The target is a peptidoglycan-binding protein from an unclassified Streptomyces: MSRTKSFAPRAAVVATLLAASLATATPASAAGPVSGTWGDNPMLCATSSCVKNGNIVRMWQTILHGDDLYDDIDGVFGPNTAAATVKWQKAHGLANDADGWVGPNTWNKAYSWVTSHLYVTVPGEGSHYTWNWNGYESVYFIKASTTGVWEFNSDIDPTWRTATW

The starting binder is a nanobody: QVQLVESGGGLVQAGGSLRLSCAASGITFSINMMAWYRQDPGKQRALVARIIDETNIRYDDSVKGRFTISRDNAKNTVHLQMNSLKPEDTAVYYCNANVFAERKSYWGQGTQVTVSS

Predicted complex (target, then binder):
Amino acid sequence: MSRTKSFAPRAAVVATLLAASLATATPASAAGPVSGTWGDNPMLCATSSCVKNGNIVRMWQTILHGDDLYDDIDGVFGPNTAAATVKWQKAHGLANDADGWVGPNTWNKAYSWVTSHLYVTVPGEGSHYTWNWNGYESVYFIKASTTGVWEFNSDIDPTWRTATW
Amino acid sequence: QVQLVESGGGLVQAGGSLRLSCAASGITFSINMMAWYRQDPGKQRALVARIIDETNIRYDDSVKGRFTISRDNAKNTVHLQMNSLKPEDTAVYYCNANVFAERKSYWGQGTQVTVSS
Repeated sequence: MSRTKSFAPRAAVVATLLAASLATATPASAAGPVSGTWGDNPMLCATSSCVKNGNIVRMWQTILHGDDLYDDIDGVFGPNTAAATVKWQKAHGLANDADGWVGPNTWNKAYSWVTSHLYVTVPGEGSHYTWNWNGYESVYFIKASTTGVWEFNSDIDPTWRTATW
Repeated sequence: QVQLVESGGGLVQAGGSLRLSCAASGITFSINMMAWYRQDPGKQRALVARIIDETNIRYDDSVKGRFTISRDNAKNTVHLQMNSLKPEDTAVYYCNANVFAERKSYWGQGTQVTVSS
């Protein structure tokens, strides 16, 4: 059993304007970063018809990790990511659509799931979301207040990233 | 300049102990999380243990019961007490300090731990 779960809201009291400095978008030739709501995100799957690689796949793998379904956050959507996606879909009321593909229904469900875990909103920075399956926080999402751009991080992959593809 | 300085690595016999220490300096915002990672040759860094505070600690399953992470918030220092060491614990160990306000995590230079049988 892990140590006792505790996530004090006071840990994020320090406000910074770093989120505001992310107002500049990704290069014009790159897709993303993910901003706002997620219904228009690209479809992810293990086949060539989908986005299979990149930080948007790391974003999805981070969501799976938060629910204790995946640990190999490598930005590659392979068969193991697809299998964990099926489990996630079933656990989140998408059993009739649990095909291991992250389409609009799955992205919209994930958006609702992540945003239901608001930890704190820091003025000038953004809204912080964090959750865990097993009694301690394992994933961290921030939506920047000015740009709406999502950044994410986890205990097993501590690099802060935006989701591009 | 932000610096994370690891110490306490070295060569030890199986069954022995080491205590790794890491001191972070040059960080003006609160450090939300400190952690130890290991890297095997040709592999990605893997989480060994991380600490937010005394009530929010996570260990990799392979080290539970043998390793203890602790943190001194006043000194921005994290420690890893490594007991009952095994040859498979041999790796480079890295300290990480995660600062949510900056959207940045900082890495130390790494310290070698070698456990001989």

The site on the target combines strand residues, including Glu125, Tyr140, Ile142, Glu151 and Asn153, with loop residues, including Tyr136, Glu137, Asp155, Pro158 and Trp160. Numbering is sequential along each chain, with no antibody scheme, and the binder ends at 117, so higher numbers always belong to the target.

All structures and binding effects here are computed, not measured. Each variant is made from, and compared with, the best design so far, called the template.

Is the I57Q/R103Y variant predicted to bind less or more avidly than the template? In the binder's CDR2, Ile57 just grazes Tyr136. In CDR3, Arg103 forms salt bridges with Glu125 and Glu151 and lies against Ile142 and Trp160.

Much less avidly, by prediction, and no reliable pose emerges. Tyrosine cannot supply the positive charge that suits those glutamates, which is the likelier explanation, though I57Q may contribute. The starting design remains the template.

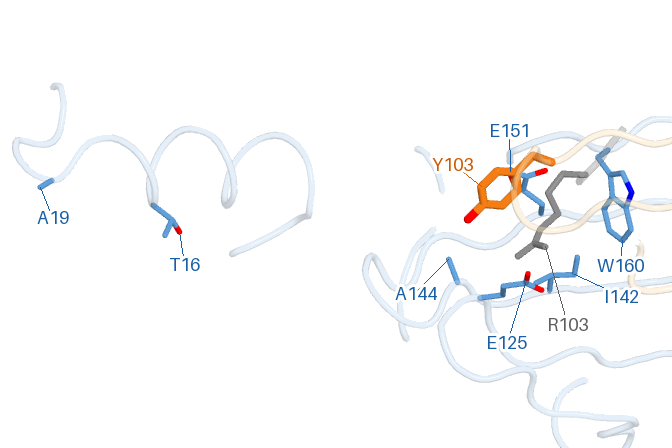
R103Y near target Glu125, Ile142, Glu151 and Trp160, with the old side chain gray, the new one orange and target residues blue. Here and below, any dashes link polar atoms that lie close in one sampled model; the discussion ignores those that don't recur across predictions.

Does R50Q/R58Q/K104T weaken or strengthen the modelled grip? Both arginines sit in CDR2. Arg50 hydrogen-bonds to the Glu137 backbone and rests on Asp155, while Arg58 leans on Tyr136 and pairs with the charge of Asp155. Lys104, in CDR3, only brushes Trp160.

It greatly weakens the modelled grip, leaving the binder's placement uncertain. Glutamine can hydrogen-bond but is neutral, so Asp155 probably misses its positive neighbors.

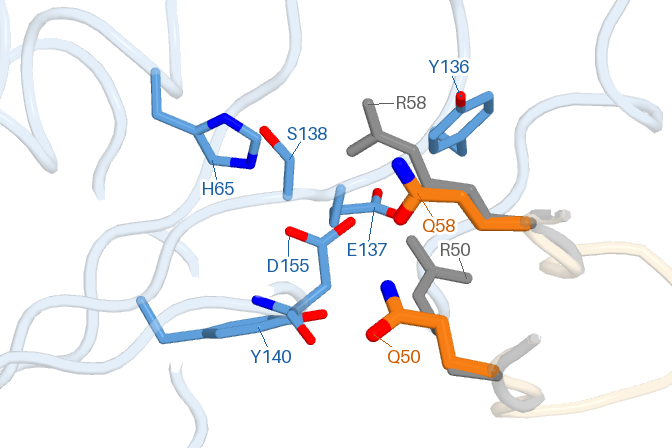
R50Q and R58Q, overlaid on the earlier pose, near target Tyr136, Glu137 and Asp155.

What does N32D/M33R/R58K do to predicted binding? In CDR1, Asn32 has no lasting contact and Met33 skims Tyr140 and Asp155. Arg58 meets Tyr136 and Asp155.

It enhances predicted binding greatly, and this variant becomes the template. Arg33 hydrogen-bonds to Asn153 and the Ser154 backbone and lies against Asp155. Lys58 keeps the salt bridge and the Tyr136 contact, while Asp32 finds no regular partner. The pose shifts, and binder Asn98 loses its hydrogen bond to Asn153. A long, positive hydrogen-bond donor at 33 plausibly suits this polar, acidic loop, but no variant isolates its effect.

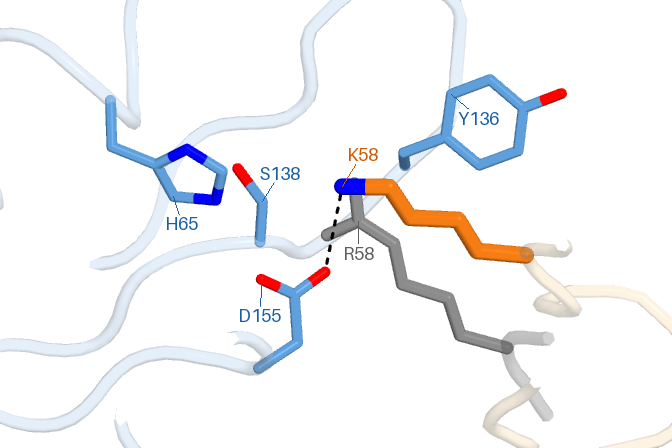
R58K near target Tyr136, Ser138 and Asp155.

Does I52S/N56S/R103Y outperform the template in predicted binding? In CDR2, Ile52 rests against Glu137 and Asn56 lightly touches Gly135, Tyr136 and Glu137. Arg103 still bridges Glu125 and Glu151.

No, it is predicted to underperform badly, with no dependable pose. The charge at 103 is again gone, and the shorter serines may also give up contact with the target's loop.

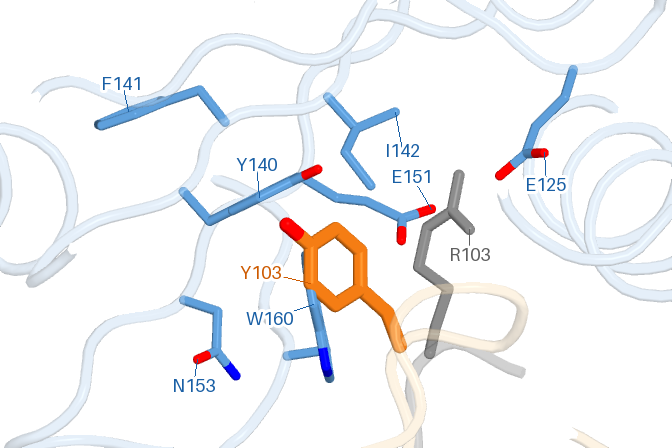
R103Y, overlaid on the earlier pose, near target Glu125, Ile142, Glu151 and Trp160.

Does T55S/F100V hurt the computed binding? Thr55, in CDR2, grazes the target's Arg3, and Phe100, in CDR3, lies against Tyr140 and Trp160.

No, computed binding improves, and both mutations join the template. Ser55 has no regular contact, while Val100 keeps the aromatic partners and adds His128. As the pose shifts, Asn98 regains its hydrogen bond to Asn153, Arg50 loses its bond to the Glu137 backbone, and Lys58 eases away from Tyr136. A compact hydrophobic side chain may nestle better among the target's rings, although T55S could share the credit.

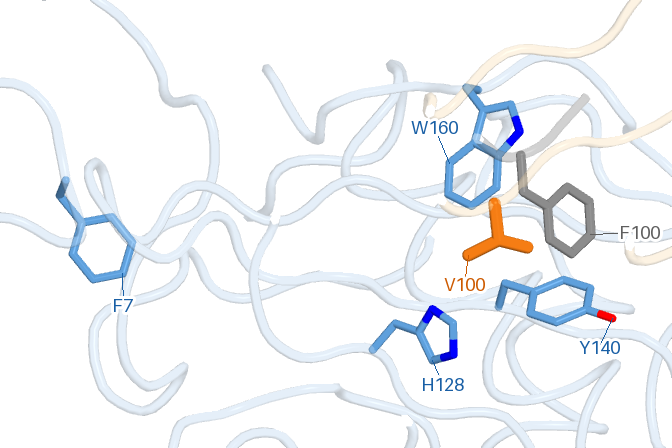
F100V among target His128, Tyr140 and Trp160.

If we swap in K58D/V100E, is the binder expected to hold on any differently? Lys58 now makes only glancing contact with Tyr136 and Asp155, and Val100 sits among His128, Tyr140 and Trp160.

Yes, it is expected to lose much of its hold, and no convincing pose is found. Asp58 would bring negative charge near Asp155, and Glu100 would push a carboxylate into an aromatic patch. Either could be costly.

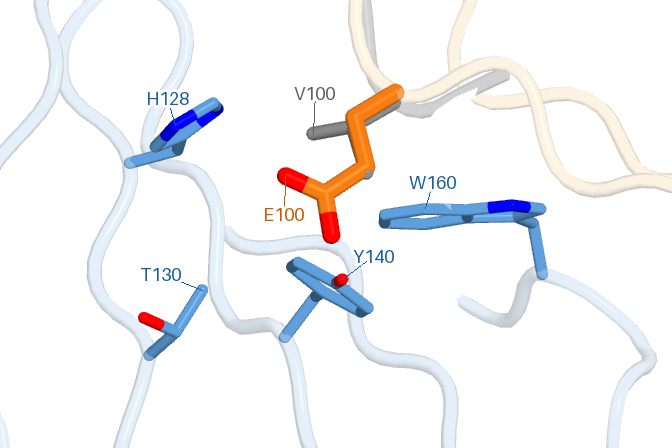
V100E, overlaid on the earlier pose, near target His128, Tyr140 and Trp160.

Is R33I/N96D/K104R predicted to bind less or more avidly? Arg33 hydrogen-bonds to Asn153 and the Ser154 backbone. In CDR3, Asn96 skims Pro158 and Lys104 skims Trp160.

Far less avidly, according to the prediction, which settles on no clear pose. Isoleucine's side chain cannot make those hydrogen bonds, and Asp96 adds negative charge facing an already acidic site, so both are suspects.

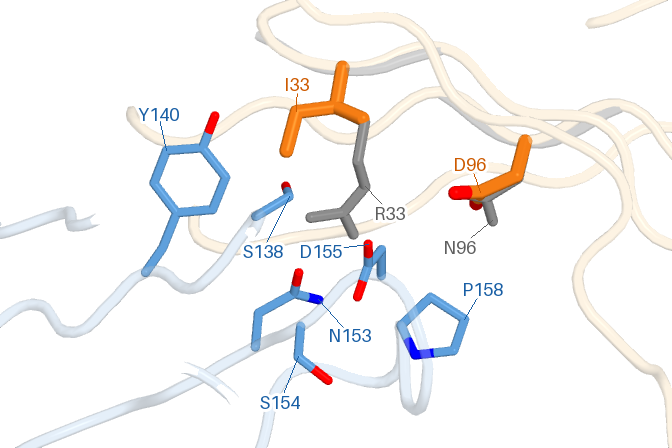
R33I and N96D, overlaid on the earlier pose, near target Asn153, Ser154, Asp155 and Pro158.

Would R50K/N56T/V100I weaken or strengthen the computed grip? In this template, Arg50 forms a salt bridge with Asp155, Asn56 hydrogen-bonds to the Gly135 backbone and rests on Tyr136, and Val100 touches His128, Tyr140 and Trp160.

It weakens the computed grip sharply. Lys50 keeps the salt bridge and gains a hydrogen bond to the Glu137 backbone, but Thr56 loses steady contact and Ile100 retains only Tyr140. Asn98 also lets go of Asn153, and Arg103 of Trp160. These scattered losses suggest that even conservative mutations can disturb a close fit.

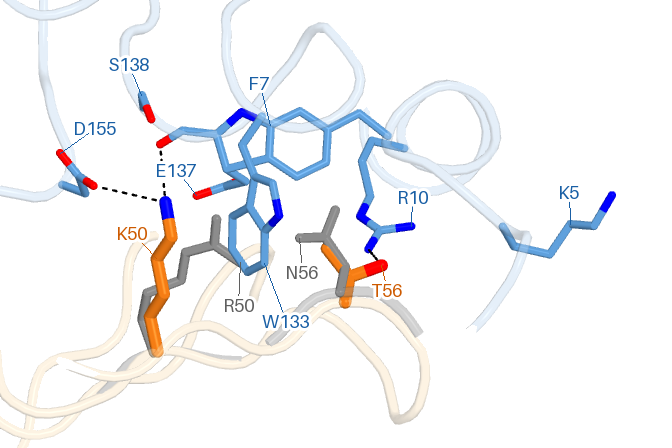
R50K and N56T, with the old binder overlaid on the new pose, near target Glu137, Ser138 and Asp155.

What does R50K/S105I do to modelled binding? Arg50 pairs with Asp155, and Ser105, in CDR3, hydrogen-bonds to the Pro158 backbone.

It impairs modelled binding severely, and the pose becomes unreliable. Isoleucine is bulkier than serine and has no hydroxyl for that bond. Lysine keeps the charge at 50 but may not reproduce arginine's reach and shape.

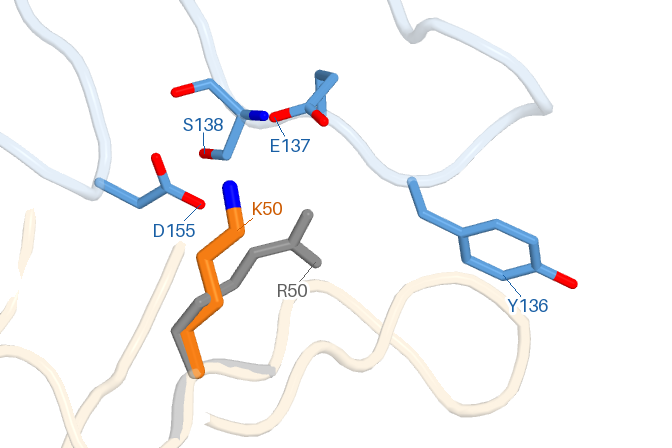
R50K, overlaid on the earlier pose, near target Glu137 and Asp155.

Is K104R/S105D expected to bind better than the template? Lys104 has only a passing contact with Trp160, and Ser105 bonds to the Pro158 backbone.

No, it is expected to underperform. Arg104 stays as peripheral as the lysine. Asp105 hydrogen-bonds to Asn153 and lies against Pro158, but the backbone bond is gone, and the binder's framework Leu47 loses contact with Ile156. The new hydrogen bond apparently does not repay these losses.

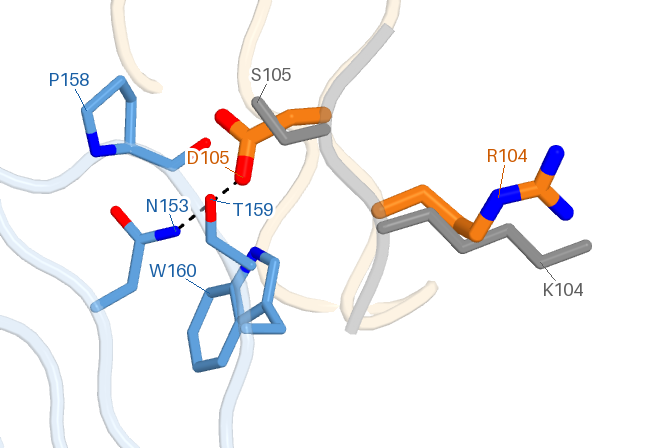
K104R and S105D near target Asn153, Pro158 and Trp160.

Does D32N/R33Y/N56T hurt predicted binding? Asp32 brushes Tyr140, Arg33 engages Asn153, Ser154 and Asp155, and Asn56 meets Gly135 and Tyr136.

Yes, predicted binding suffers badly, with no trustworthy pose. Tyrosine lacks arginine's charge and flexibility, and threonine may fail to reach the Gly135 backbone. D32N merely restores the starting residue at a marginal position, so it seems the least likely cause.

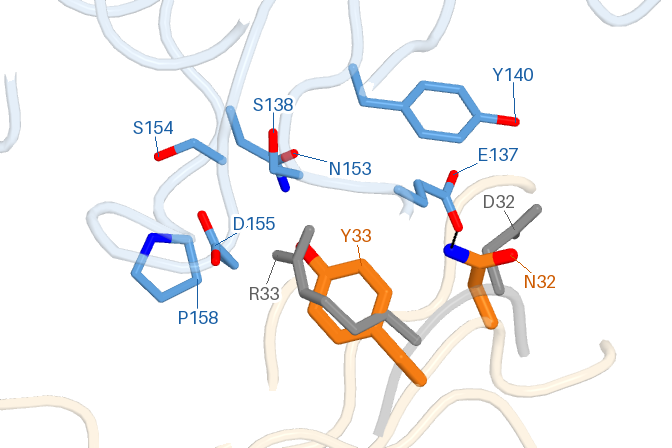
D32N and R33Y near target Tyr140, Asn153, Ser154 and Asp155.

With N56L/I57Y/N98D swapped in, does the modelled hold change? Asn56 bonds to the Gly135 backbone, and Ile57 grazes Tyr136. Asn98, in CDR3, hydrogen-bonds to Asn153 and Trp160.

Yes, the modelled hold is much poorer, and the binder cannot be placed with confidence. Asparagine's amide both donates and accepts hydrogen bonds, whereas aspartate normally only accepts and leucine does neither. Losing either amide could matter, and the effect of Tyr57 cannot be separated from theirs.

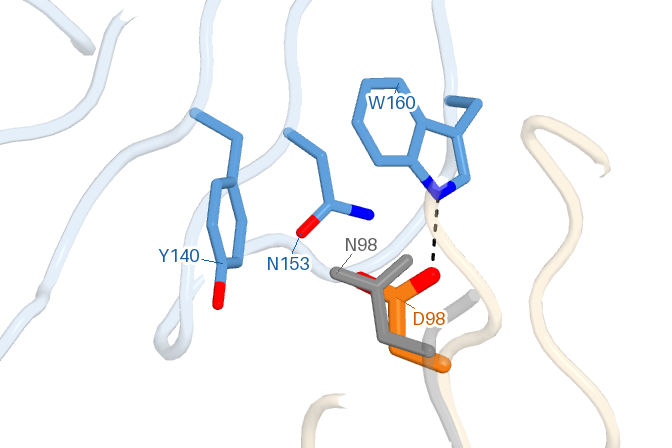
N98D near target Tyr140, Asn153 and Trp160.

Should we expect R50K/R103Y/S105A to bind less or more avidly? Arg50 pairs with Asp155, Arg103 with Glu125 and Glu151, and Ser105 with the Pro158 backbone.

Much less avidly, the prediction says, and no stable placement is found. Losing the charge at 103 and the hydroxyl at 105 probably undermines CDR3. Lys50 has appeared only in losing variants, but never alone, so its own cost is unknown.

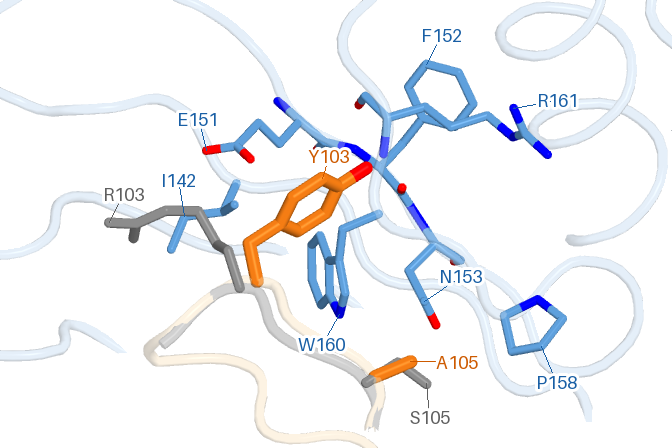
R103Y and S105A, overlaid on the earlier pose, near target Glu151, Pro158 and Trp160.

Does D32F/I52Y/A101Q loosen or tighten the predicted grip? All three positions are peripheral in this template: Asp32 and Ile52 skim Tyr140, and Ala101, in CDR3, skims Glu125.

It loosens the predicted grip considerably. Phe32 settles against Tyr140, Tyr52 and Arg50 gain hydrogen bonds to the Glu137 backbone, and Gln101 stays marginal. However, Arg33 loses its bond to Ser154, and Asn98 its bond to Asn153. The added rings may pull the binder off these central partners, though the contacts alone do not explain so large a drop.

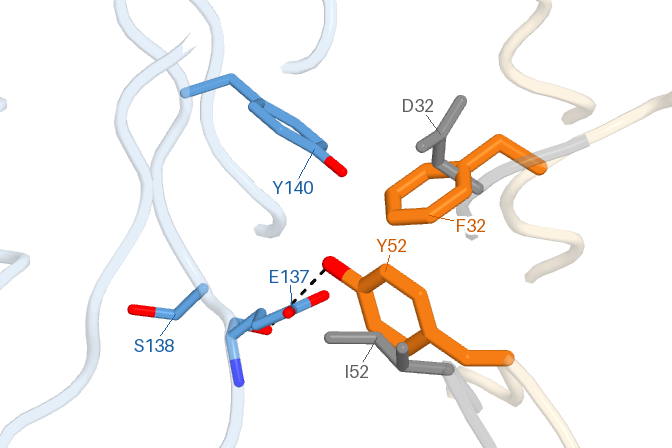
D32F and I52Y near target Glu137, Ser138 and Tyr140.

How does R103Y/S105F affect computed binding? Arg103 lies across Ile142 and Trp160 while pairing with Glu125 and Glu151, and Ser105 bonds to the Pro158 backbone.

It impairs computed binding heavily, leaving no credible pose. Aromatic rings might seem good company for tryptophan and proline, but these probably sacrifice the salt bridges and the backbone bond, and Phe105 may crowd the loop.

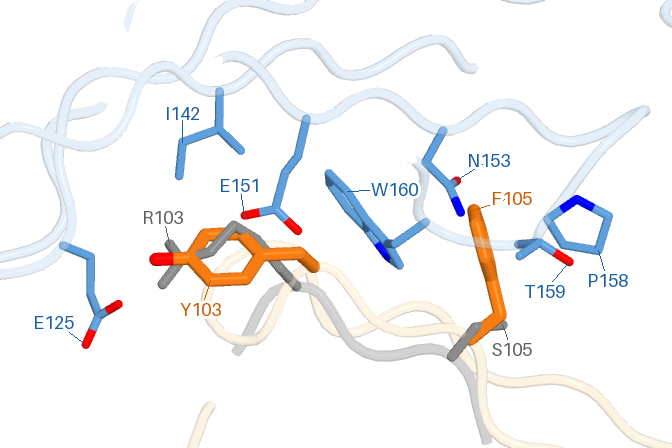
R103Y and S105F, overlaid on the earlier pose, near target Glu125, Glu151, Pro158 and Trp160.

Does A101L/R103F outperform the template in modelled binding? Ala101 only grazes Glu125, whereas Arg103 forms salt bridges with it and Glu151.

No, modelled binding falls far short, and the pose is undetermined. Both new side chains offer hydrophobic surface to acidic residues. Every aromatic replacement of Arg103 accompanies a large loss, which points to its charge, although other mutations are always present.

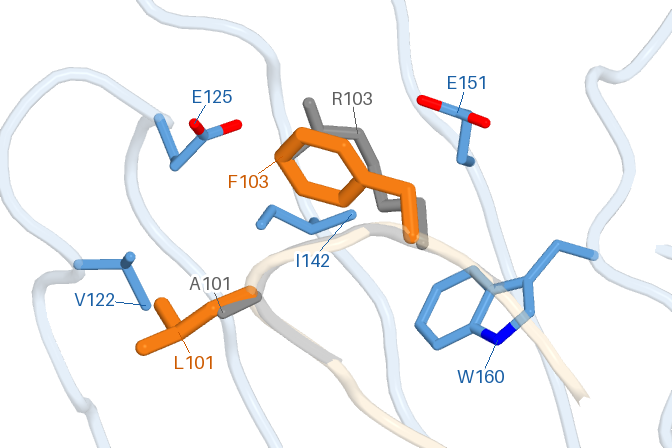
A101L and R103F, overlaid on the earlier pose, near target Glu125, Ile142, Glu151 and Trp160.

The best design overall carries N32D/M33R/T55S/R58K/F100V. It is predicted to bind far better than the start, with a confidently modelled interface.

Its sequence is: QVQLVESGGGLVQAGGSLRLSCAASGITFSIDRMAWYRQDPGKQRALVARIIDESNIKYDDSVKGRFTISRDNAKNTVHLQMNSLKPEDTAVYYCNANVVAERKSYWGQGTQVTVSS

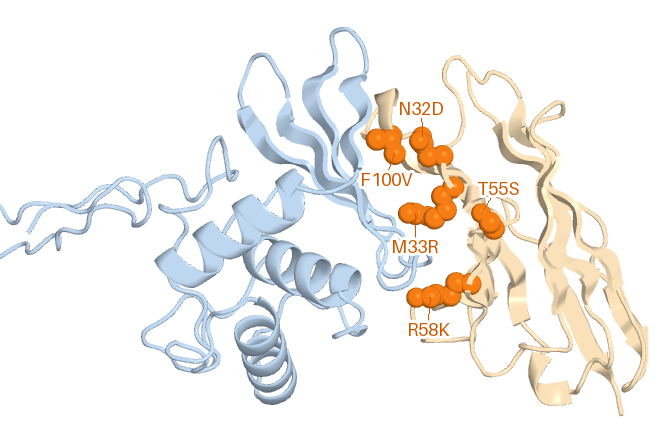
The whole final complex, with the target pale blue, the binder pale orange and side chains that differ from the start as orange spheres.

For this target, the predictions favor positive side chains facing the acidic residues: binder Arg103 at Glu125 and Glu151, Arg50 at Asp155, and Arg33 beside Asp155, where it also bonds to Asn153 and Ser154. They favor compact, neutral hydrogen-bonding residues elsewhere: Asn56 at Gly135, Asn98 at Asn153 and Trp160, and Ser105 at Pro158. Valine at 100 suits the patch formed by His128, Tyr140 and Trp160. The binder's framework Tyr37, Leu47 and Trp107 support the interface along Asp155, Ile156 and Pro158, but are never varied.

The predictions argue against aromatic residues at 103, replacing Arg33 or Arg50, adding acids at 58, 96, 98, 100 or 105, and putting bulk at 105 or at peripheral positions such as 32 and 52. Because every variant combines mutations, this advice for individual positions remains an inference.